# Editing an antibody Fv against a bacterial thioredoxin family protein

The target was a bacterial thioredoxin family protein: MVKIEVLGTGCKKCEALTEAAKTAVESLGLDGQIEKITAISEITKRGVMLTPALAVNGAVVVQGKVPDVDDLCALIKKASEK

The starting Fv, numbered sequentially along each chain, was: VH: QVQLVQSGAELKKPGASVKLSCKASGYTFTDSFMSWVKQATGQGLEWIGEIAVGINKVYYNEKFKGRATLTADKSTSTAYMELRSLRSEDSAVYFCARDSSLGGLDIWGTGTTVTVSS VL: DIQMTQSPSSLSASVGDRVTITCKASDHIFDHLAWYQQKPGQAPRLLISGGSTLQTGVPSRFSGSGTGKDYTLTISSLQPEDFATYYCQQEYSSSDTFGGGTKVEIK

Computed backbone of the complex, before any changes:
Amino acid sequence: MVKIEVLGTGCKKCEALTEAAKTAVESLGLDGQIEKITAISEITKRGVMLTPALAVNGAVVVQGKVPDVDDLCALIKKASEK
Amino acid sequence: QVQLVQSGAELKKPGASVKLSCKASGYTFTDSFMSWVKQATGQGLEWIGEIAVGINKVYYNEKFKGRATLTADKSTSTAYMELRSLRSEDSAVYFCARDSSLGGLDIWGTGTTVTVSS
Amino acid sequence: DIQMTQSPSSLSASVGDRVTITCKASDHIFDHLAWYQQKPGQAPRLLISGGSTLQTGVPSRFSGSGTGKDYTLTISSLQPEDFATYYCQQEYSSSDTFGGGTKVEIK
């Protein structure tokens, strides 16, 4: 099971990244769970300086952008293979 | 350098449509949102909408919903705004602007003037 | 939609004055607020993002403050080149709303 975390305060761009992550996980056929992390202390603890951010199994792979879904798939697939 | 290059001025009759373009260069087009902003002569800024280019999701100001269509072509790094059923109140300068995740519209085009007259 | 009430709509000040411009949101925007400067015939220029983050190349006499619903742009010592119209914008909700603008005229 792949742990996906979307980090941000719940703004429009955070919701867009969450939607993109759901699409990417479904497209990859992964058994994954998407969790939203909205508490600023938890965001900072993960070393995130730019929101929205996305982490895969604890590793931040996207920060400060909402990339193309195909690019996000590649990032998630690579990170999940660890 | 980051640039947004907008299409040239448009003269239209009431009832027509216009499709404005905004070509981006110097950054990854799909990483950012693109906003469109209207400014009639001597008036303030009015947000029309924006497109999350990476996921092709559009957000509209309710005032323009149903008349405006925002699109993007990833292969040419070009955003478009189409406005239908033009009327004299649509005469304005229309800006495209990059909406970065750091917040704010940090890069603006120089604007496209649309004039709607009989 | 979150409405932005910007005040004053215009002001006149002398070079060297401290100028403040306020924006009040109709609901909390969690520091998702930007300030712009626009000179006649030009596109707006981003001055401040996130309520208080000064953009590169913007003079340090500009500052932003506030939280929740109430935000302020301050020009600590007005210069002749600061004649312009200033706008706030919230970016929290799905509809990004601008304030009505403040025209700053130099006496």
């Amino acid at each position: 099971m792949v742990k996906i975390e979307v980090l941000g305060t719940g703004c429009k761009k955070c919701e867009a990244l969450t939607e993109a992550a759901k699409t990417a996980v479904e497209s990859l056929g992964l058994d994954g769970q998407i969790e939203k992390i909205t508490a600023i202390s938890e965001i900072t603890k993960r070393g995130v300086m730019l929101t929205p951010a996305l982490a895969v199994n604890g590793a931040v792979v996207v920060q400060g952008k909402v990339p193309d879904v195909d690019d996000l798939c590649a990032l998630i697939k690579k990170a999940s293979e660890k | 350098q980051v640039q947004l290059v907008q299409s040239g001025a448009e003269l239209k009759k009431p009832g027509a449509s216009v499709k404005l373009s905004c070509k981006a260069s110097g950054y990854t087009f799909t990483d950012s949102f693109m906003s469109w902003v209207k400014q009639a002569t001597g008036q303030g800024l009015e947000w029309i909408g924006e497109i999350a280019v990476g996921i092709n999701k559009v957000y509209y100001n309710e005032k323009f919903k149903g008349r405006a269509t925002l699109t993007a072509d990833k292969s040419t790094s070009t955003a478009y705004m189409e406005l239908r059923s033009l009327r004299s109140e649509d005469s304005a300068v229309y800006f495209c602007a990059r909406d970065s995740s750091l917040g704010g519209l940090d890069i603006w085009g120089t604007g496209t003037t649309v004039t709607v007259s009989s | 939609d979150i409405q932005m009430t910007q005040s004053p709509s215009s002001l006149s000040a002398s070079v060297g004055d401290r100028v403040t411009i306020t924006c009040k949101a109709s609901d909390h925007i969690f520091d998702h607020l930007a300030w712009y400067q626009q000179k006649p015939g030009q596109a707006p220029r981003l001055l401040i993002s996130g309520g208080s983050t000064l953009q590169t190349g913007v003079p340090s006499r500009f500052s932003g403050s506030g939280t929740g619903k109430d935000y302020t742009l301050t020009i600590s010592s007005l210069q002749p080149e600061d004649f312009a119209t200033y706008y706030c914008q919230q970016e929290y909700s799905s509809s990004d709303t601008f304030g009505g603008g403040t025209k700053v005229e130099i006496k």

Every structure described here, and every gain, loss or lack of change in binding, was computed rather than measured.

## Packing around target Cys11, Lys12 and Leu50

The first variant, with histidine in place of heavy Tyr59 and glutamine in place of light Tyr92, showed greatly reduced predicted binding compared with the starting design. Heavy Tyr59 had rested against target Lys12, and light Tyr92 against target Cys11. The variant could not be placed reliably on the target, so its contacts were unknown. Smaller, more polar side chains may have failed to replace the broad tyrosine rings.

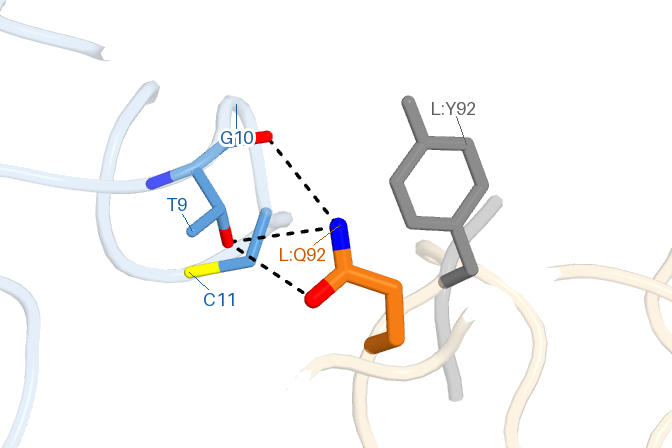
Glutamine (orange) in place of light Tyr92 (gray), with target Thr9, Gly10 and Cys11 in blue. The close-ups each come from a single predicted structure, whose polar contacts are dashed; a bond that most other predictions lack is treated as absent in the text.

Carrying valine in place of heavy Leu102 and histidine in place of light Phe30, the modelled complex appeared more stable than the starting one. Valine preserved the hydrophobic contact with target Leu50, while neither residue at light position 30 touched the target consistently. The contacts therefore did not explain the gain. Both edits were carried forward.

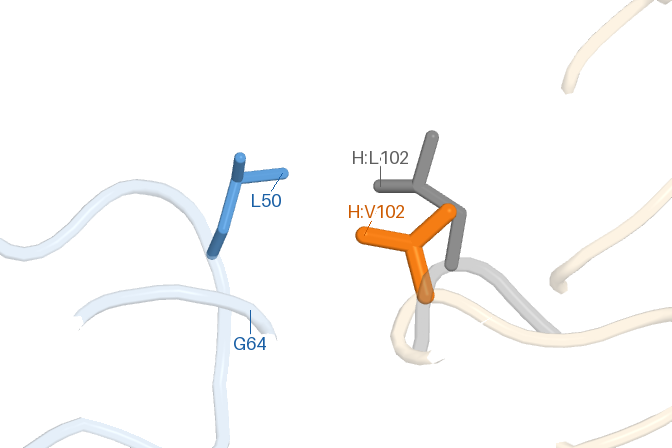
Valine in place of heavy Leu102, with target Leu50 and Gly64.

## The target lysines and the loop from Gly64 to Asp68

Four heavy-chain edits, histidine in place of Asp31, leucine in place of Phe33, alanine in place of Glu50 and histidine in place of Gly54, seemed to diminish predicted affinity sharply. Heavy Asp31 and Glu50 had formed salt bridges with target Lys65 and Lys12, respectively. Heavy His31 instead hydrogen-bonded to target Asp71, and heavy Ala50 offered target Lys12 only nonpolar contact. Heavy Leu33 lacked the ring's contact with target Val66, although heavy His54 lay against target Ala16 and Val66 to Asp68. The new contacts probably could not repay the lost charge pairs, and the edits were discarded.

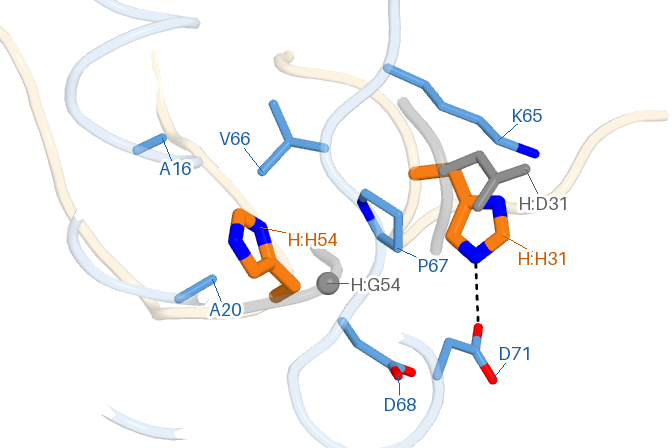
Histidines in place of heavy Gly54 and Asp31, with target Ala16, Lys65 to Asp68, and Asp71.

The variant with glutamate in place of heavy Asp31 and arginine in place of heavy Tyr59 showed much weaker predicted binding than the best design so far. No dependable binding geometry emerged. Glutamate retained the charge that had paired with target Lys65 but lengthened the side chain, while arginine introduced a positive charge where tyrosine had met target Lys12. Either could have been responsible.

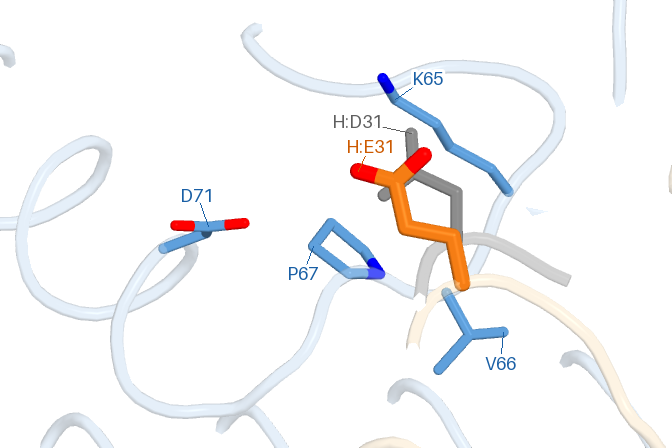
Glutamate in place of heavy Asp31, with target Lys65, Val66, Pro67 and Asp71.

With histidine in place of heavy Gly54 and tryptophan in place of light Ser94, the complex was predicted to be far less stable than that of the best design so far. The glycine had grazed target Val66 to Val69, and the serine's backbone had hydrogen-bonded to target Lys12. Bulky rings may have crowded these close approaches, but the modelled arrangement was too uncertain to confirm it.

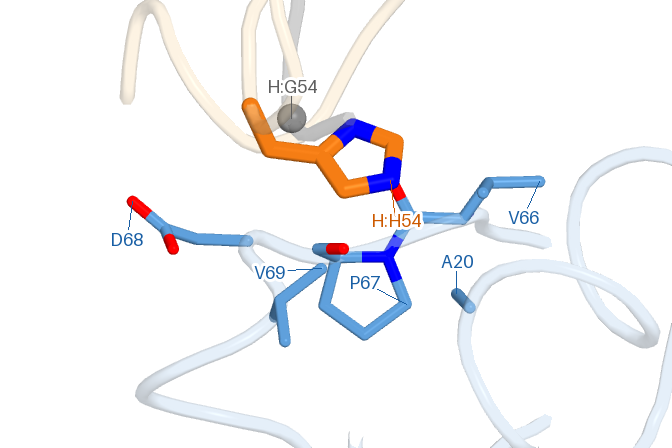
Histidine in place of heavy Gly54, overlaid on the earlier design's pose, with target Ala20 and Val66 to Val69.

Aspartate in place of heavy Ser101 and glutamine in place of light Ser94 seemed to leave predicted affinity roughly intact. Heavy Ser101 had touched target Gly64 and Lys65 and hydrogen-bonded to the Gly64 backbone; aspartate kept only the packing against Gly64. Light Gln94 retained the bond to target Lys12, which used the antibody's backbone. The heavy serine's hydrogen bond thus looked dispensable, but neither edit was kept.

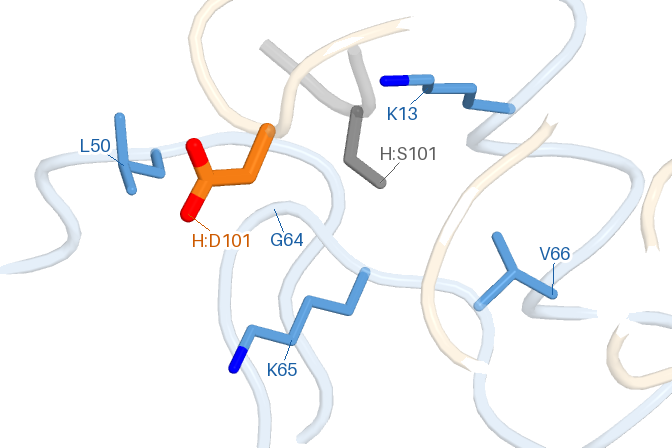
Aspartate in place of heavy Ser101, with target Lys13, Leu50 and Gly64 to Val66.

The variant with alanine in place of heavy Ser101 and glutamate in place of light Ser94 showed improved predicted binding. Alanine gave up the hydrogen bond to target Gly64 and settled against target Pro52 and Lys65, whose hydrocarbon portions can accommodate a methyl group. Glutamate kept the backbone bond to target Lys12 and may have added electrostatic attraction, though no salt bridge appeared. Both edits were retained, their separate contributions unknown.

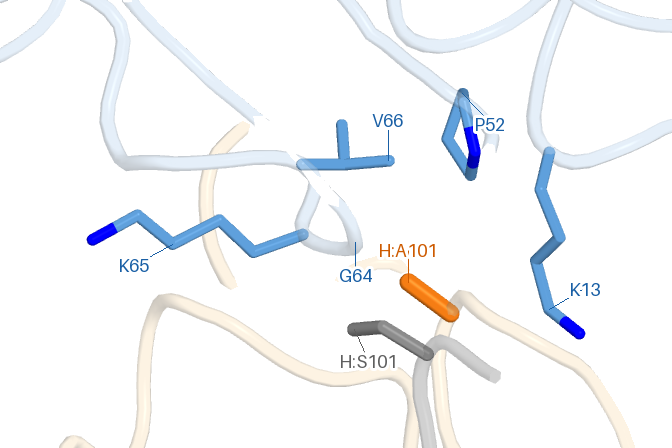
Alanine in place of heavy Ser101, with target Lys13, Pro52 and Gly64 to Val66.

Carrying serine in place of heavy Thr30, proline in place of heavy Val53, serine in place of heavy Gly103 and aspartate in place of light Glu91, the modelled complex appeared more stable than that of the best design so far. Where threonine had only brushed the target loop, heavy Ser30 lay against target Asp68 and hydrogen-bonded to it. Heavy Asp31 exchanged a bond to the target's Val66 backbone for one to the Asp68 backbone, although it also neared the like charge of target Asp71. Heavy Pro53 and Ser103 made no lasting contact, and light Asp91 remained peripheral. A closer fit around target Asp68 was a plausible cause, though the proline may also have shaped its own loop. All four edits were carried forward.

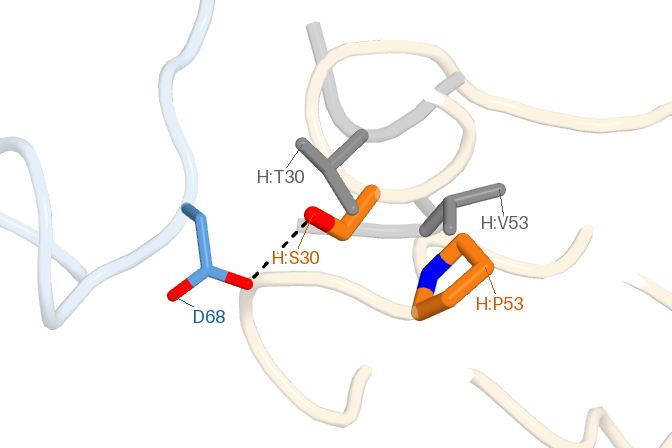
Serine in place of heavy Thr30 and proline in place of heavy Val53, with target Asp68.

## The target helix around Ala16 and the loop before it

Valine in place of heavy Ile55 and asparagine in place of heavy Lys57 seemed to diminish predicted affinity. Isoleucine had spanned a hydrophobic patch of target Ala16, Val66 and Val69, whereas the shorter valine met Ala20 and Val69. The neutral asparagine lost the salt bridge to target Glu19 and scarcely reached Ala16. Both losses could have mattered, and the edits were dropped.

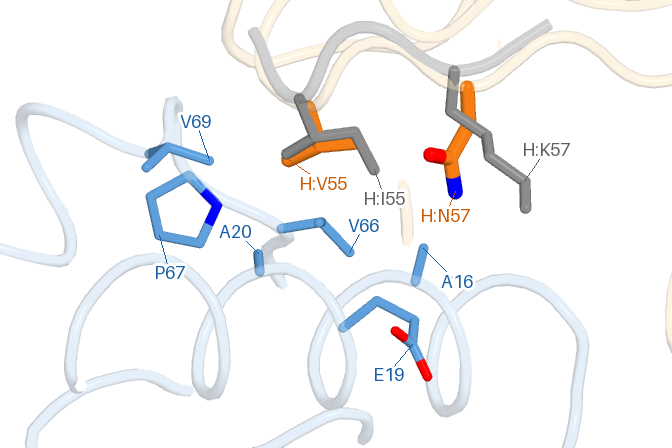
Valine in place of heavy Ile55 and asparagine in place of heavy Lys57, with target Ala16, Glu19, Ala20, Val66 and Val69.

The variant with glutamate in place of light His32 and serine in place of light Glu94 showed lower predicted binding than the best design so far. Light Glu32 still touched target Cys11 but lacked the histidine's hydrogen bond to target Thr9, perhaps because a carboxylate cannot donate one. Restoring serine at light position 94 removed a negative charge near target Lys12, and in this variant the backbone bond to that lysine also disappeared.

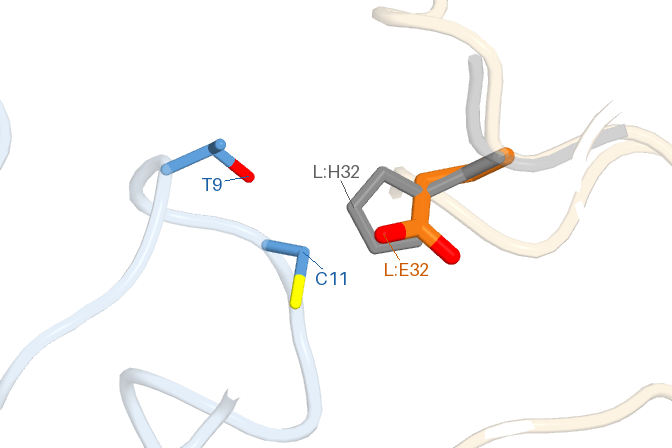
Glutamate in place of light His32, with target Thr9 and Cys11.

## Heavy CDR1, heavy CDR2 and light CDR3

With methionine in place of heavy Ile55 and proline in place of light Ser93, the computed complex appeared far less stable than that of the best design so far. Proline gained a backbone hydrogen bond with target Lys12, and light Asp91 a salt bridge with target Lys13. Methionine, however, traded target Val69 for Ala20, and heavy Ser30 and Asp31 lost their hydrogen bonds to target Asp68. The light-chain gains apparently did not offset this looser hold.

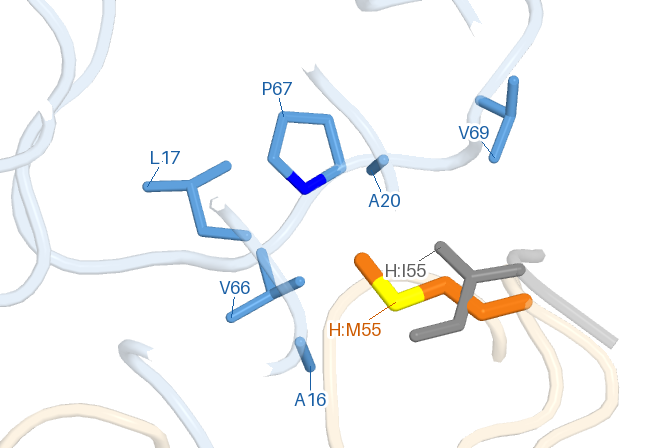
Methionine in place of heavy Ile55, with target Ala16, Ala20, Val66 and Val69.

Lysine in place of heavy Ser30 and tryptophan in place of heavy Gly54 seemed to reduce predicted affinity greatly, and neither was kept. Lysine replaced the serine's hydrogen bond with salt bridges to target Asp68 and Asp71. Tryptophan touched target Asp68 but lost the glycine's backbone hydrogen bond with target Val69, while heavy Ile55 parted from target Val66 and Val69. The large ring probably held the surfaces apart, outweighing the new charge pairs.

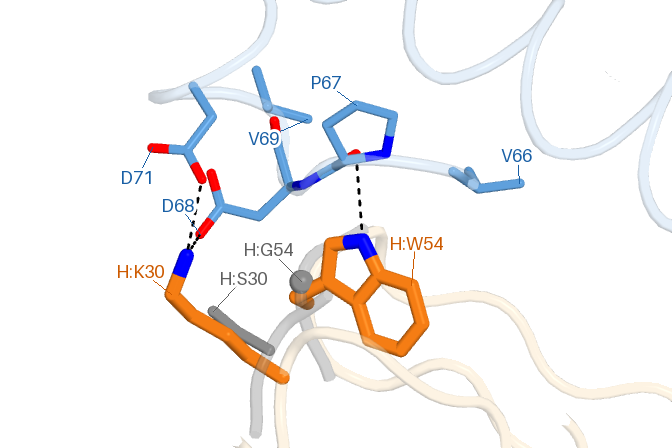
Tryptophan in place of heavy Gly54 and lysine in place of heavy Ser30, with target Val66 to Val69 and Asp71.

The variant with alanine in place of heavy Gly54, serine in place of light Asp91, asparagine in place of light Ser93 and arginine in place of light Glu94 showed much poorer predicted binding than the best design so far. Alanine met target Val66 but lost the backbone bond with Val69, suggesting that even a methyl group was awkward here. Arginine exchanged the bond to target Lys12 for a salt bridge with target Glu15, while light Ser91 and Asn93 made only glancing contact. Removing two acids near the target lysines may also have contributed.

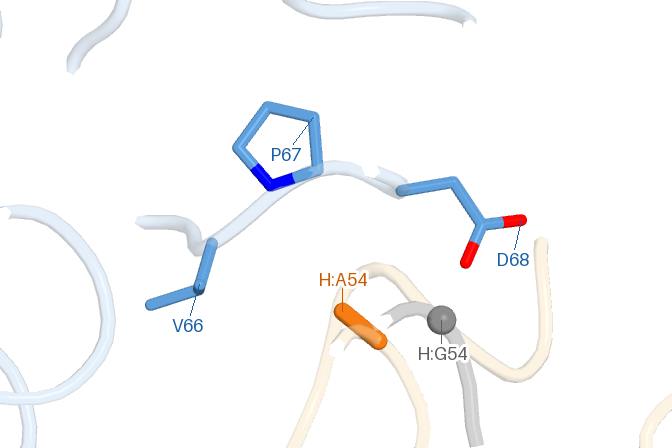
Alanine in place of heavy Gly54, with target Val66, Pro67 and Asp68.

Carrying alanines in place of heavy Phe33 and light Asp91, the modelled complex appeared much less stable than that of the best design so far. The phenyl ring had lain against target Lys13, Ala16 and Val66, bridging helix and loop, and alanine held none of these contacts. Light position 91 was marginal before and after, so the missing ring was the likelier cause, although it was not tested alone.

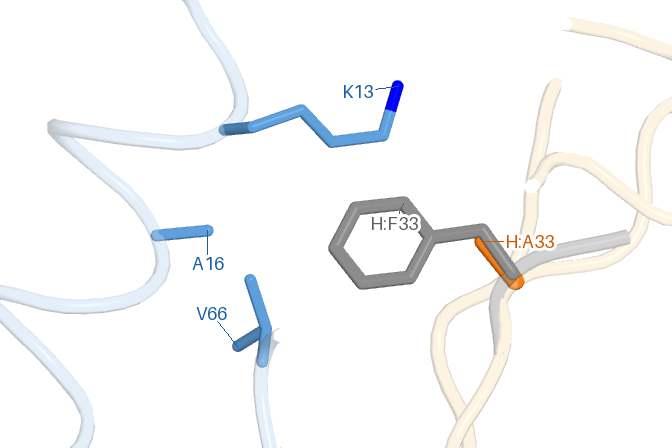
Alanine in place of heavy Phe33, with target Lys13, Ala16 and Val66.

Glutamate in place of heavy Phe33, histidine in place of heavy Gly54, valine in place of heavy Ile55 and glutamine in place of light Ser93 seemed to diminish predicted affinity severely, and were not retained. No trustworthy model of the new contacts resulted. The three heavy residues had covered target Ala16, Val66 and Val69, a nonpolar patch likely to disfavor a buried charge, whereas light Ser93 had merely skimmed target Lys12.

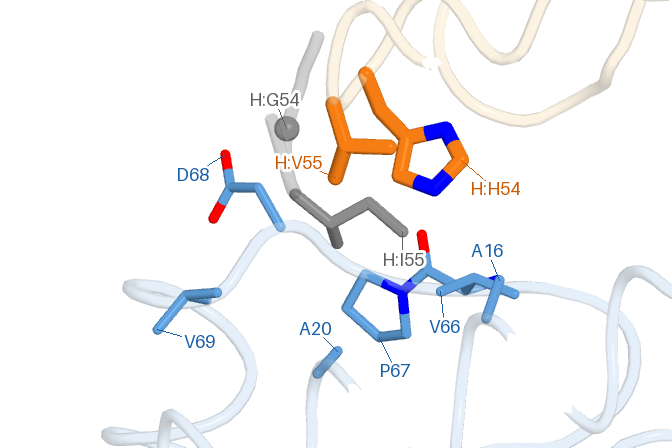
Valine in place of heavy Ile55 and histidine in place of heavy Gly54, with target Ala16, Ala20 and Val66 to Val69.

## The interface as a whole

The best design overall was the eighth variant, predicted to bind far better than the starting Fv. It had acquired heavy Ser30, Pro53, Ala101, Val102 and Ser103, and light His30, Asp91 and Glu94.

Its sequence was: VH: QVQLVQSGAELKKPGASVKLSCKASGYTFSDSFMSWVKQATGQGLEWIGEIAPGINKVYYNEKFKGRATLTADKSTSTAYMELRSLRSEDSAVYFCARDSAVSGLDIWGTGTTVTVSS VL: DIQMTQSPSSLSASVGDRVTITCKASDHIHDHLAWYQQKPGQAPRLLISGGSTLQTGVPSRFSGSGTGKDYTLTISSLQPEDFATYYCQQDYSESDTFGGGTKVEIK

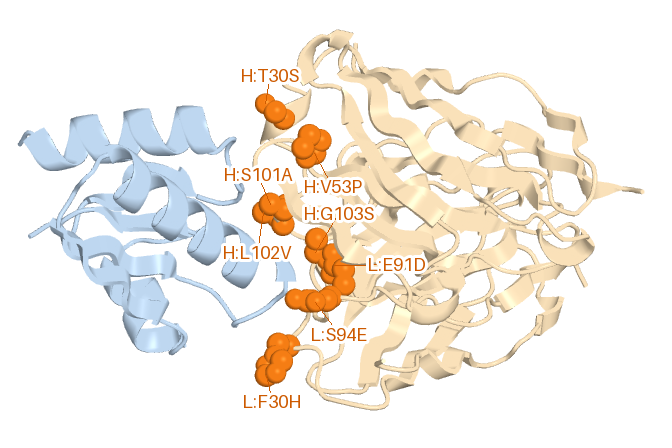
The final complex, with the target in pale blue, the antibody in pale orange and the side chains that differ from the start as orange spheres.

The predictions favored a hydrophobic center, with an aromatic ring at heavy position 33 and isoleucine at heavy 55 covering target Ala16, Val66 and Val69, and glycine at heavy 54 allowing the backbones to meet. Complementary charges surrounded it: heavy Glu50 and light Asp96 for target Lys12, heavy Asp99 for target Lys13, heavy Asp31 for target Lys65, and heavy Lys57 and Lys74 for target Glu19 and Asp68. They also favored a small hydroxyl side chain at heavy 30, compact nonpolar ones at heavy 101 and 102, tyrosine at heavy 59, and light His32 and Tyr92 against target Thr9 to Cys11.

Because edits always came in groups, these preferences remained inferences. The changes the predictions most consistently disfavored were adding a side chain at heavy 54, replacing heavy Phe33 or Tyr59, and gaining peripheral salt bridges at the expense of the close fit against target Val66 to Val69.